The target is the chaperone NapD from Hyphomicrobiales, a protein involved in the maturation of periplasmic nitrate reductase. The site is a face of its β-strands, where hydrophobic side chains lie alongside charged ones, together with an adjoining acidic loop.

Target sequence: MPDTPAIPLAISSAVVSVLPGRLESVAATLSDLPGVEVRAAEGSKIVIILEAPRGETGKQLVEIALLDGVVSANMVFEHIEEV

Starting design, a 94-residue minibinder: SDDVEEAINEFVERLEEALSEVLGPEAAEELAEAFAEAFREAGIEDYEEVYDIAEEILDAFEVGVEKLKERGSPEGVEEALESNIESIYNFINS

The site's hydrophobic residues include I11, V15, V47, I49, V76 and F77, and its charged residues include E37, R39, K45, E51 and E81. The binder meets them mainly with helices 3 and 4. All structures are modeled, and every statement about binding is a prediction drawn from the modeled interface, not a measurement. Replacements are made in the binder, each time on the running best, which is initially the starting design.

## Trial 1

The replacements are R to Y at position 71, G to A at 76 and L to I at 81. Predicted affinity falls sharply. Binder R71, on helix 3, originally rests on target I11 and forms salt bridges with target E51 and E81. Tyrosine cannot supply that charge, a plausible cost, but the variant has no reliable pose to inspect.

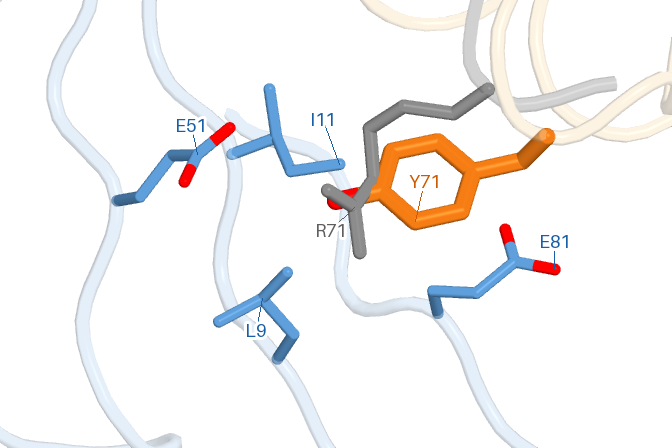
R to Y at position 71 near target I11, E51 and E81, with the old side chain gray, the new one orange and target residues blue. Dashes in these pictures mark polar contacts in a single prediction; the text goes by what most predictions agree on, which may be fewer bonds.

## Trial 2

With I to F at position 57, A to S at 60 and F to L at 61, the design is expected to be a much weaker binder. In the running best, binder A60 and F61 cover target V76, and F61 also meets target F77. Adding polarity and reshaping this hydrophobic patch may spoil the fit, although no dependable complex emerges.

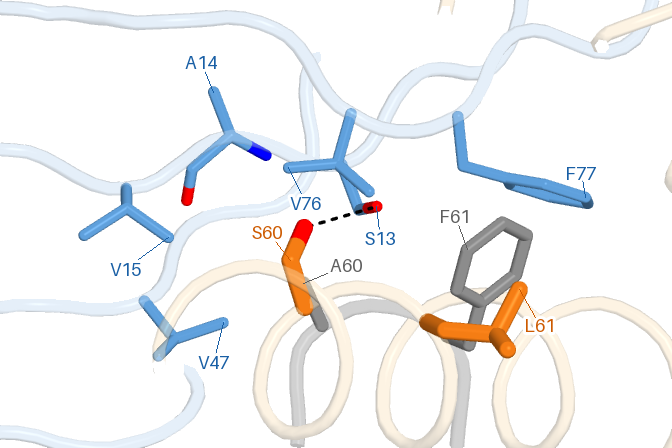
A to S at position 60 and F to L at 61, near target S13, V76 and F77.

## Trial 3

Changing A to V at position 60, L to F at 68 and G to A at 76 lowers predicted affinity steeply. Binder A60 sits close enough for its backbone to hydrogen-bond with target S13, while L68 nestles against target I11, F77 and H79. All three side chains grow, so crowding is possible; the variant's placement is too uncertain to tell.

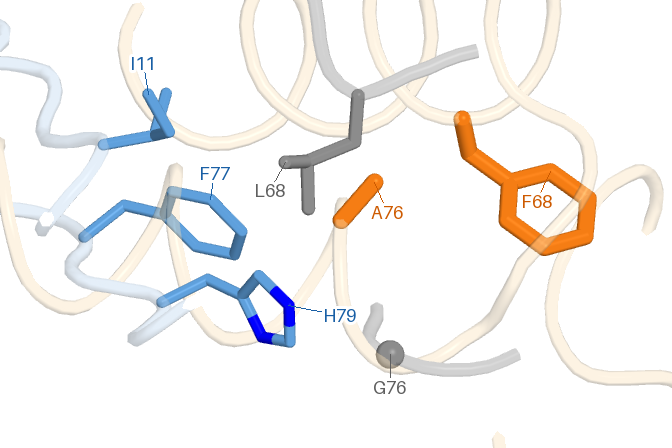
L to F at position 68 and G to A at 76, overlaid on the earlier pose near target I11, F77 and H79.

## Trial 4

This trial combines A to L at position 60, G to Q at 76, S to M at 87 and S to A at 94. A far weaker binder is expected. The model cannot settle on a pose. Of the original residues, only A60 makes firm target contact, and a third loss involving it suggests little room beside target S13 and V76.

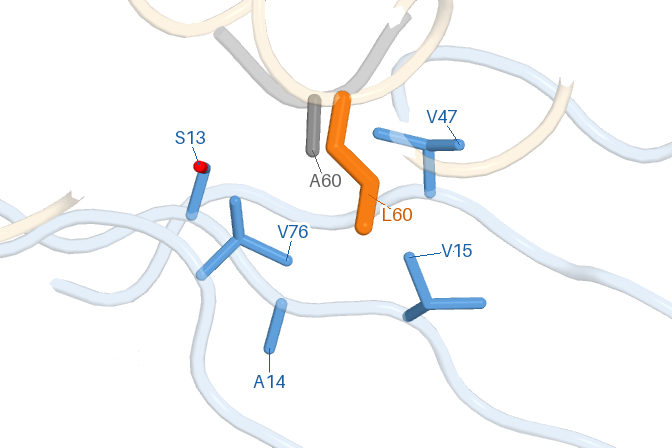
A to L at position 60, overlaid on the earlier pose near target S13, V15 and V76.

## Trial 5

After Y to R at position 51, E to H at 56 and F to Y at 91, predicted affinity falls. Binder H56 reaches target V15 but lacks the glutamate's salt bridge to target K45. On helix 4, Y91 keeps target V15 and N74 but loses V76, and position 51 stays out of contact. These losses may outweigh new packing on target V76, F77 and E78 elsewhere.

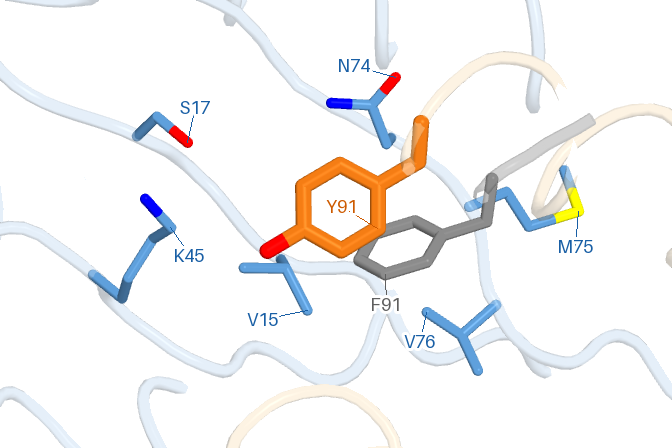
F to Y at position 91, near target V15, N74 and V76.

## Trial 6

The replacements G to Y at position 64, N to Y at 84, F to W at 91 and S to Q at 94 give what is expected to be a much weaker binder. Binder G64 lies just off target S13, I49 and F77, where a ring may not fit, and N84 hydrogen-bonds to the backbone of target E78. No trustworthy pose shows what the larger residues do.

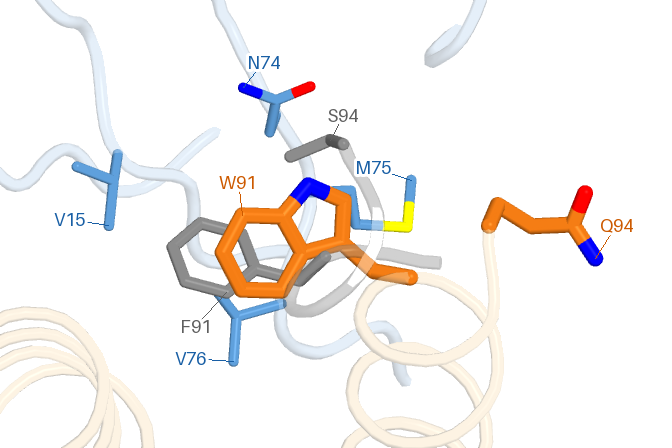
F to W at position 91 and S to Q at 94, overlaid on the earlier pose near target V15, N74 and V76.

## Trial 7

G to Y at position 64 returns, with E to K at 66 and N to H at 84. Predicted affinity drops heavily. The binding mode is again unresolved. Besides possible crowding at 64, lysine puts a positive charge near target R39, and histidine may not reproduce the asparagine's bond to the target backbone.

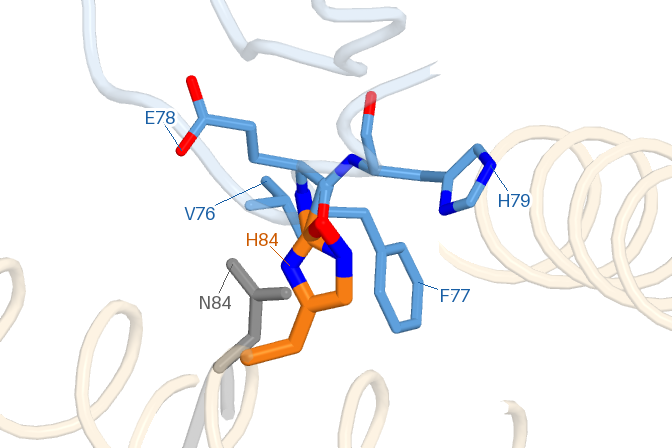
N to H at position 84, near target F77, E78 and H79.

## Trial 8

Here E to I at position 56, F to Y at 91 and S to N at 94 bring a large fall in predicted affinity. As in trial 5, binder position 56 trades its salt bridge with target K45 for contact with target V15, and Y91 loses target V76. Binder N94 makes no lasting contact. These similar changes do not explain why the fall is larger.

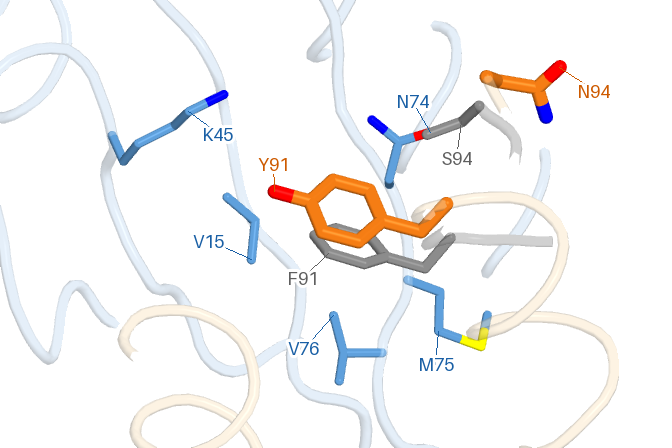
F to Y at position 91 and S to N at 94, near target V15, N74 and V76.

## Trial 9

With F to I at position 61, A to S at 80 and F to Y at 91, predicted affinity rises sharply, and all three are carried into a new running best. Binder I61 retains target V76 and F77 with a smaller side chain. Binder S80 adds a hydrogen bond to the backbone of target I80, and this time Y91 holds target V76 along with V15 and N74.

Binder L19 also reaches target F77, and binder V77 meets target I80 and E82, suggesting closer seating. Since Y91 also appears in two losses, the other replacements may matter more, though neither is tested alone.

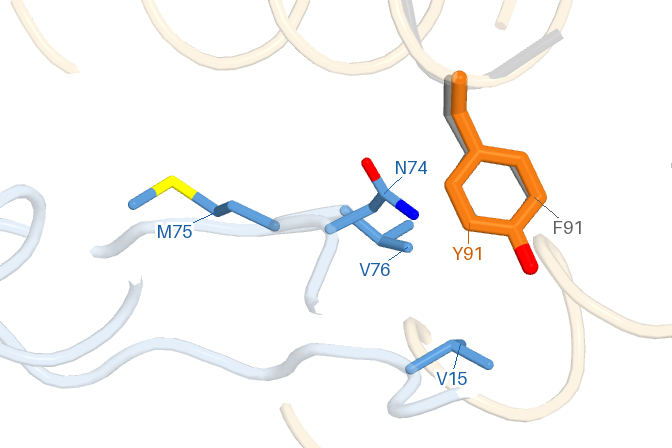
F to Y at position 91, near target V15, N74, M75 and V76.

## Trial 10

Replacing L to M at position 68, E to Y at 75 and S to R at 80 yields a design expected to bind far more weakly. Binder R80 gains a salt bridge with target E78 but gives up the serine's hydrogen bond, and Y75 makes no stable contact. Binder M68 and R71 both lose target I11, so the new ion pair apparently cannot repay the lost packing and bond.

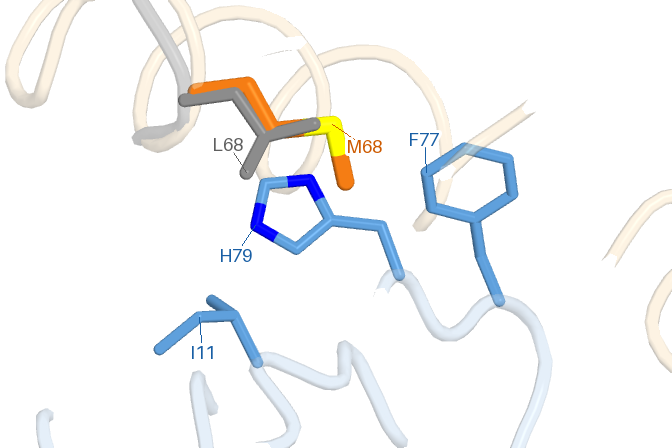
L to M at position 68, near target I11, F77 and H79.

## Trial 11

The design takes I to E at position 61, V to W at 63 and E to W at 79. Its predicted affinity falls a long way. Glutamate would put charge against target V76 and F77, and tryptophan would need far more space than binder V63 occupies against target R39, V47 and I49. Without a credible pose, both explanations remain inferences.

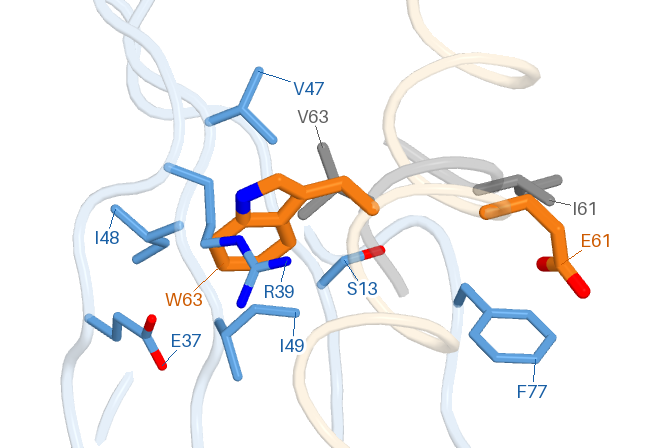
V to W at position 63 and I to E at 61, overlaid on the earlier pose near target R39, V47, I49 and F77.

## Trial 12

K to R at position 67, S to A at 73 and S to N at 87 give a design expected to be a stronger binder, which becomes the running best. Binder R67 keeps the lysine's salt bridges with target E37 and E51 and its packing on target I49, still near the like charge of target R39. Binder N87 extends from target V76 to M75, while A73 loses a hydrogen bond to target E81. Arginine's broader charged group may bridge the two glutamates better, but its share of the gain is unknown.

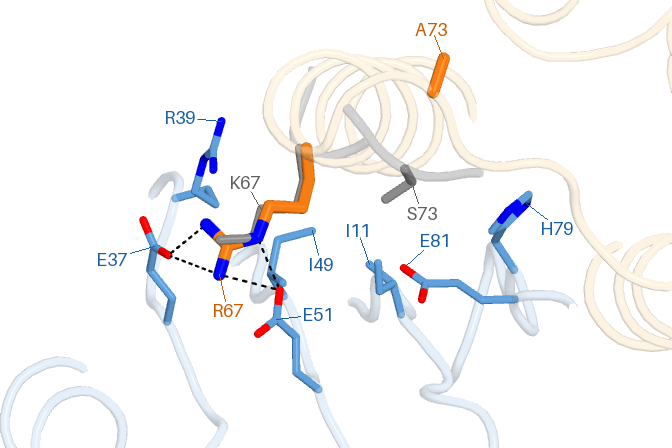
K to R at position 67 and S to A at 73, near target E37, R39, E51 and E81.

## Trial 13

The replacements are E to T at position 70, G to S at 76, V to P at 77 and N to K at 84. A much weaker binder is expected, and its pose is undetermined. In the running best, binder V77 and N84 hydrogen-bond to the target backbone at I80 and E78, and E70 pairs with target R39. Proline lacks a backbone NH and threonine has no charge, so several polar links are at risk.

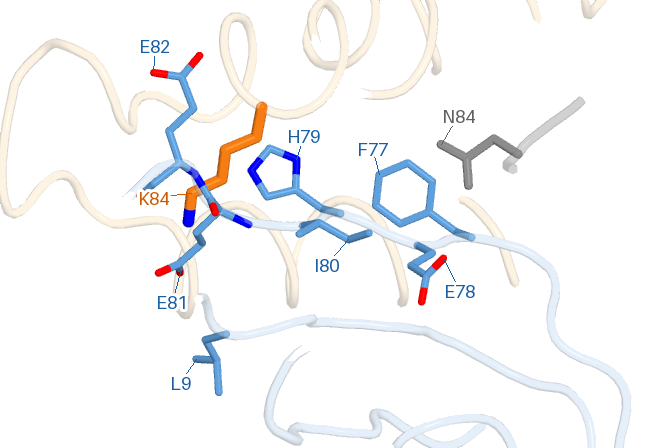
N to K at position 84, overlaid on the earlier pose near target F77, E78 and H79.

## Trial 14

With V to I at position 65, L to Q at 68, E to W at 70 and V to I at 77, predicted affinity declines steeply. No convincing complex forms in the model. Glutamine is a polar substitute for the leucine against target I11 and F77, and tryptophan removes a charge partner of target R39; either could contribute.

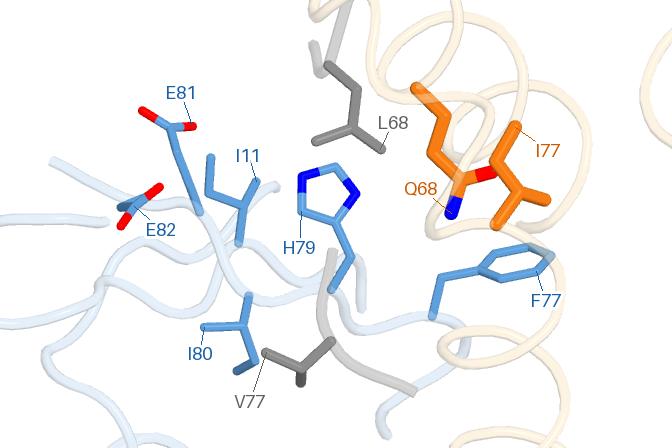
L to Q at position 68 and V to I at 77, near target I11, F77, H79 and I80.

## Trial 15

This variant carries V to N at position 63, E to Y at 75 and E to A at 79, and is expected to be a far weaker binder. Binder N63 keeps target R39 and V47 but loses I49, a poor partner for an amide. Backbone hydrogen bonds from binder positions 74, 75 and 77 to target H79, E82 and I80 also vanish, suggesting that the loop region loosens. Position 79 has little contact before or after.

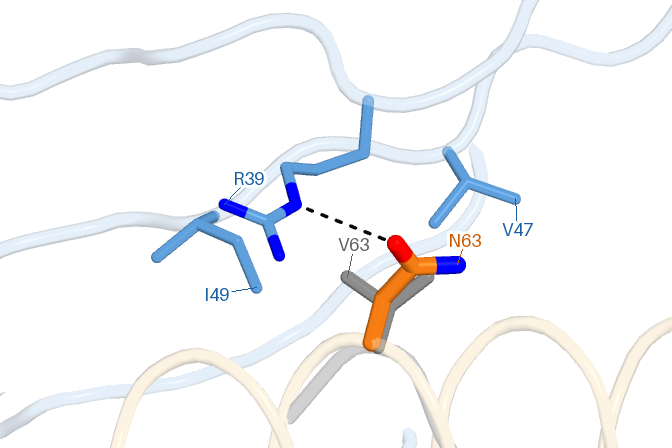
V to N at position 63, near target R39, V47 and I49.

## Trial 16

Following V to M at position 63, L to N at 68, E to N at 70 and N to I at 84, predicted affinity falls greatly. The binder cannot be placed with confidence. Asparagine offers less hydrophobic surface to target I11, and isoleucine has no side-chain donor for the backbone of target E78, but the individual effects cannot be separated.

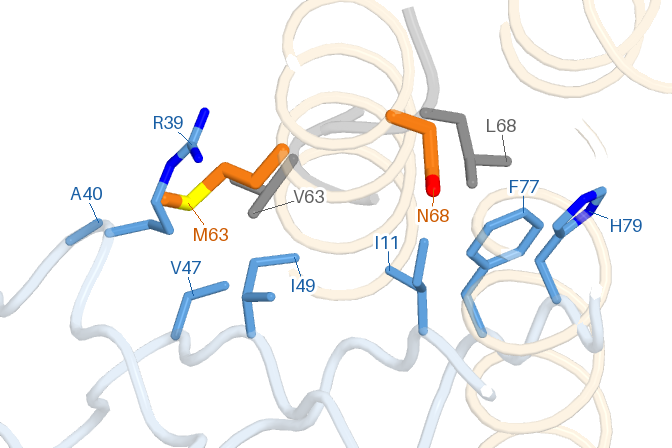
V to M at position 63 and L to N at 68, overlaid on the earlier pose near target I11, I49 and F77.

## Trial 17

The replacements V to I at position 63, R to K at 67, E to N at 70 and V to N at 77 produce a large drop in predicted affinity. Binder I63 keeps the valine's contacts. However, K67 pairs with target E37 but no longer E51, N70 loses target R39, and N77 only grazes target I80 and E82. Losing two salt bridges and a backbone hydrogen bond together is a likely cause.

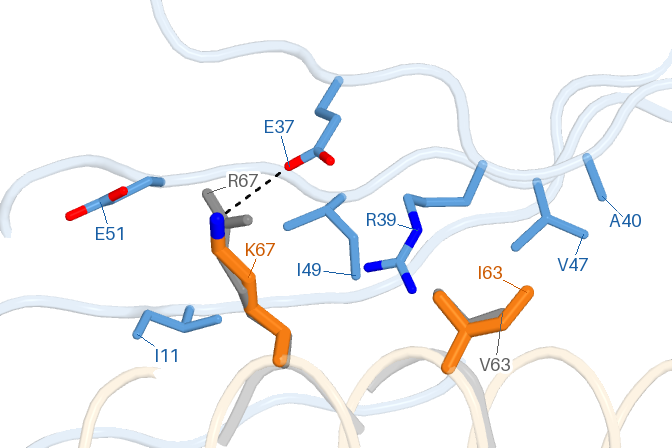
R to K at position 67 and V to I at 63, near target E37, R39, I49 and E51.

## Trial 18

With E to S at position 56, V to A at 63, G to A at 64 and P to V at 74, the design is expected to be a stronger binder and becomes the running best. Binder A64 now rests on target F77, where glycine hardly reached, while A63 keeps target R39 and I49 but releases V47. Binder S56 moves from target K45 to V15; the glutamate's salt bridge was already absent.

Binder V74 leaves the interface, and A73 takes over its contacts with target H79 and E81. Binder E70 loses its salt bridge to target R39, which pairs with binder E66 in this design. Small side chains may let helix 3 seat better, though no single replacement can be credited.

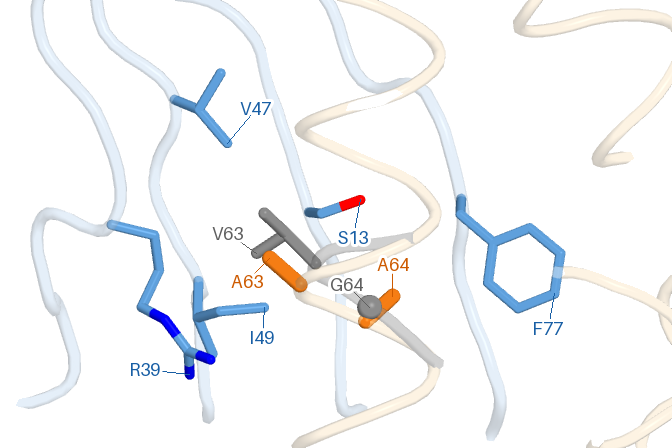
V to A at position 63 and G to A at 64, near target R39, I49 and F77.

## The best design and what the target favors

The best design overall combines the replacements of trials 9, 12 and 18. It has a confidently modeled interface and is expected to be a much stronger binder than the start.

Final sequence: SDDVEEAINEFVERLEEALSEVLGPEAAEELAEAFAEAFREAGIEDYEEVYDIAESILDAIEAAVERLKERGAVEGVEESLESNIENIYNYINS

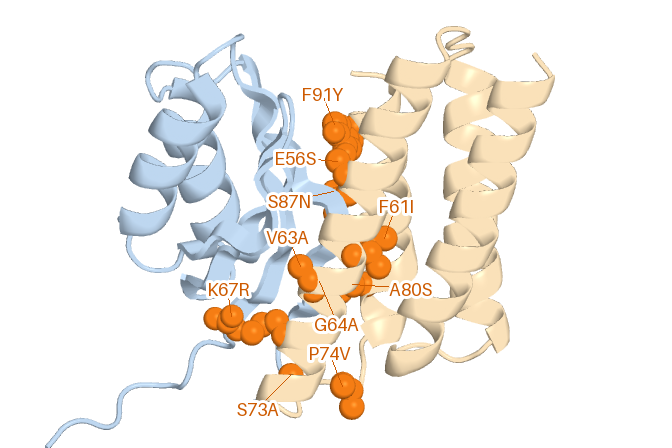
The final complex, with the target pale blue, the binder pale orange and side chains that differ from the start as orange spheres.

The predictions favor compact hydrophobic residues where helix 3 crosses the strands: alanine at binder positions 60, 63 and 64, isoleucine at 61 against target V76 and F77, and leucine at 68 against target I11 and H79. Around this core, they favor binder R67 and R71 facing target E37, E51 and E81, with an acidic partner for target R39. On helix 4, binder N84 bonds to the target backbone, N87 meets target M75 and V76, and Y91 covers target V15, N74 and V76.

The predictions disfavor bulky residues at binder positions 60, 63 and 64, polar ones at 61 and 68, replacement of N84, and changes that strip the backbone hydrogen bonds around the loop between helices 3 and 4. Because every trial changes several residues, these preferences describe combinations more securely than single positions.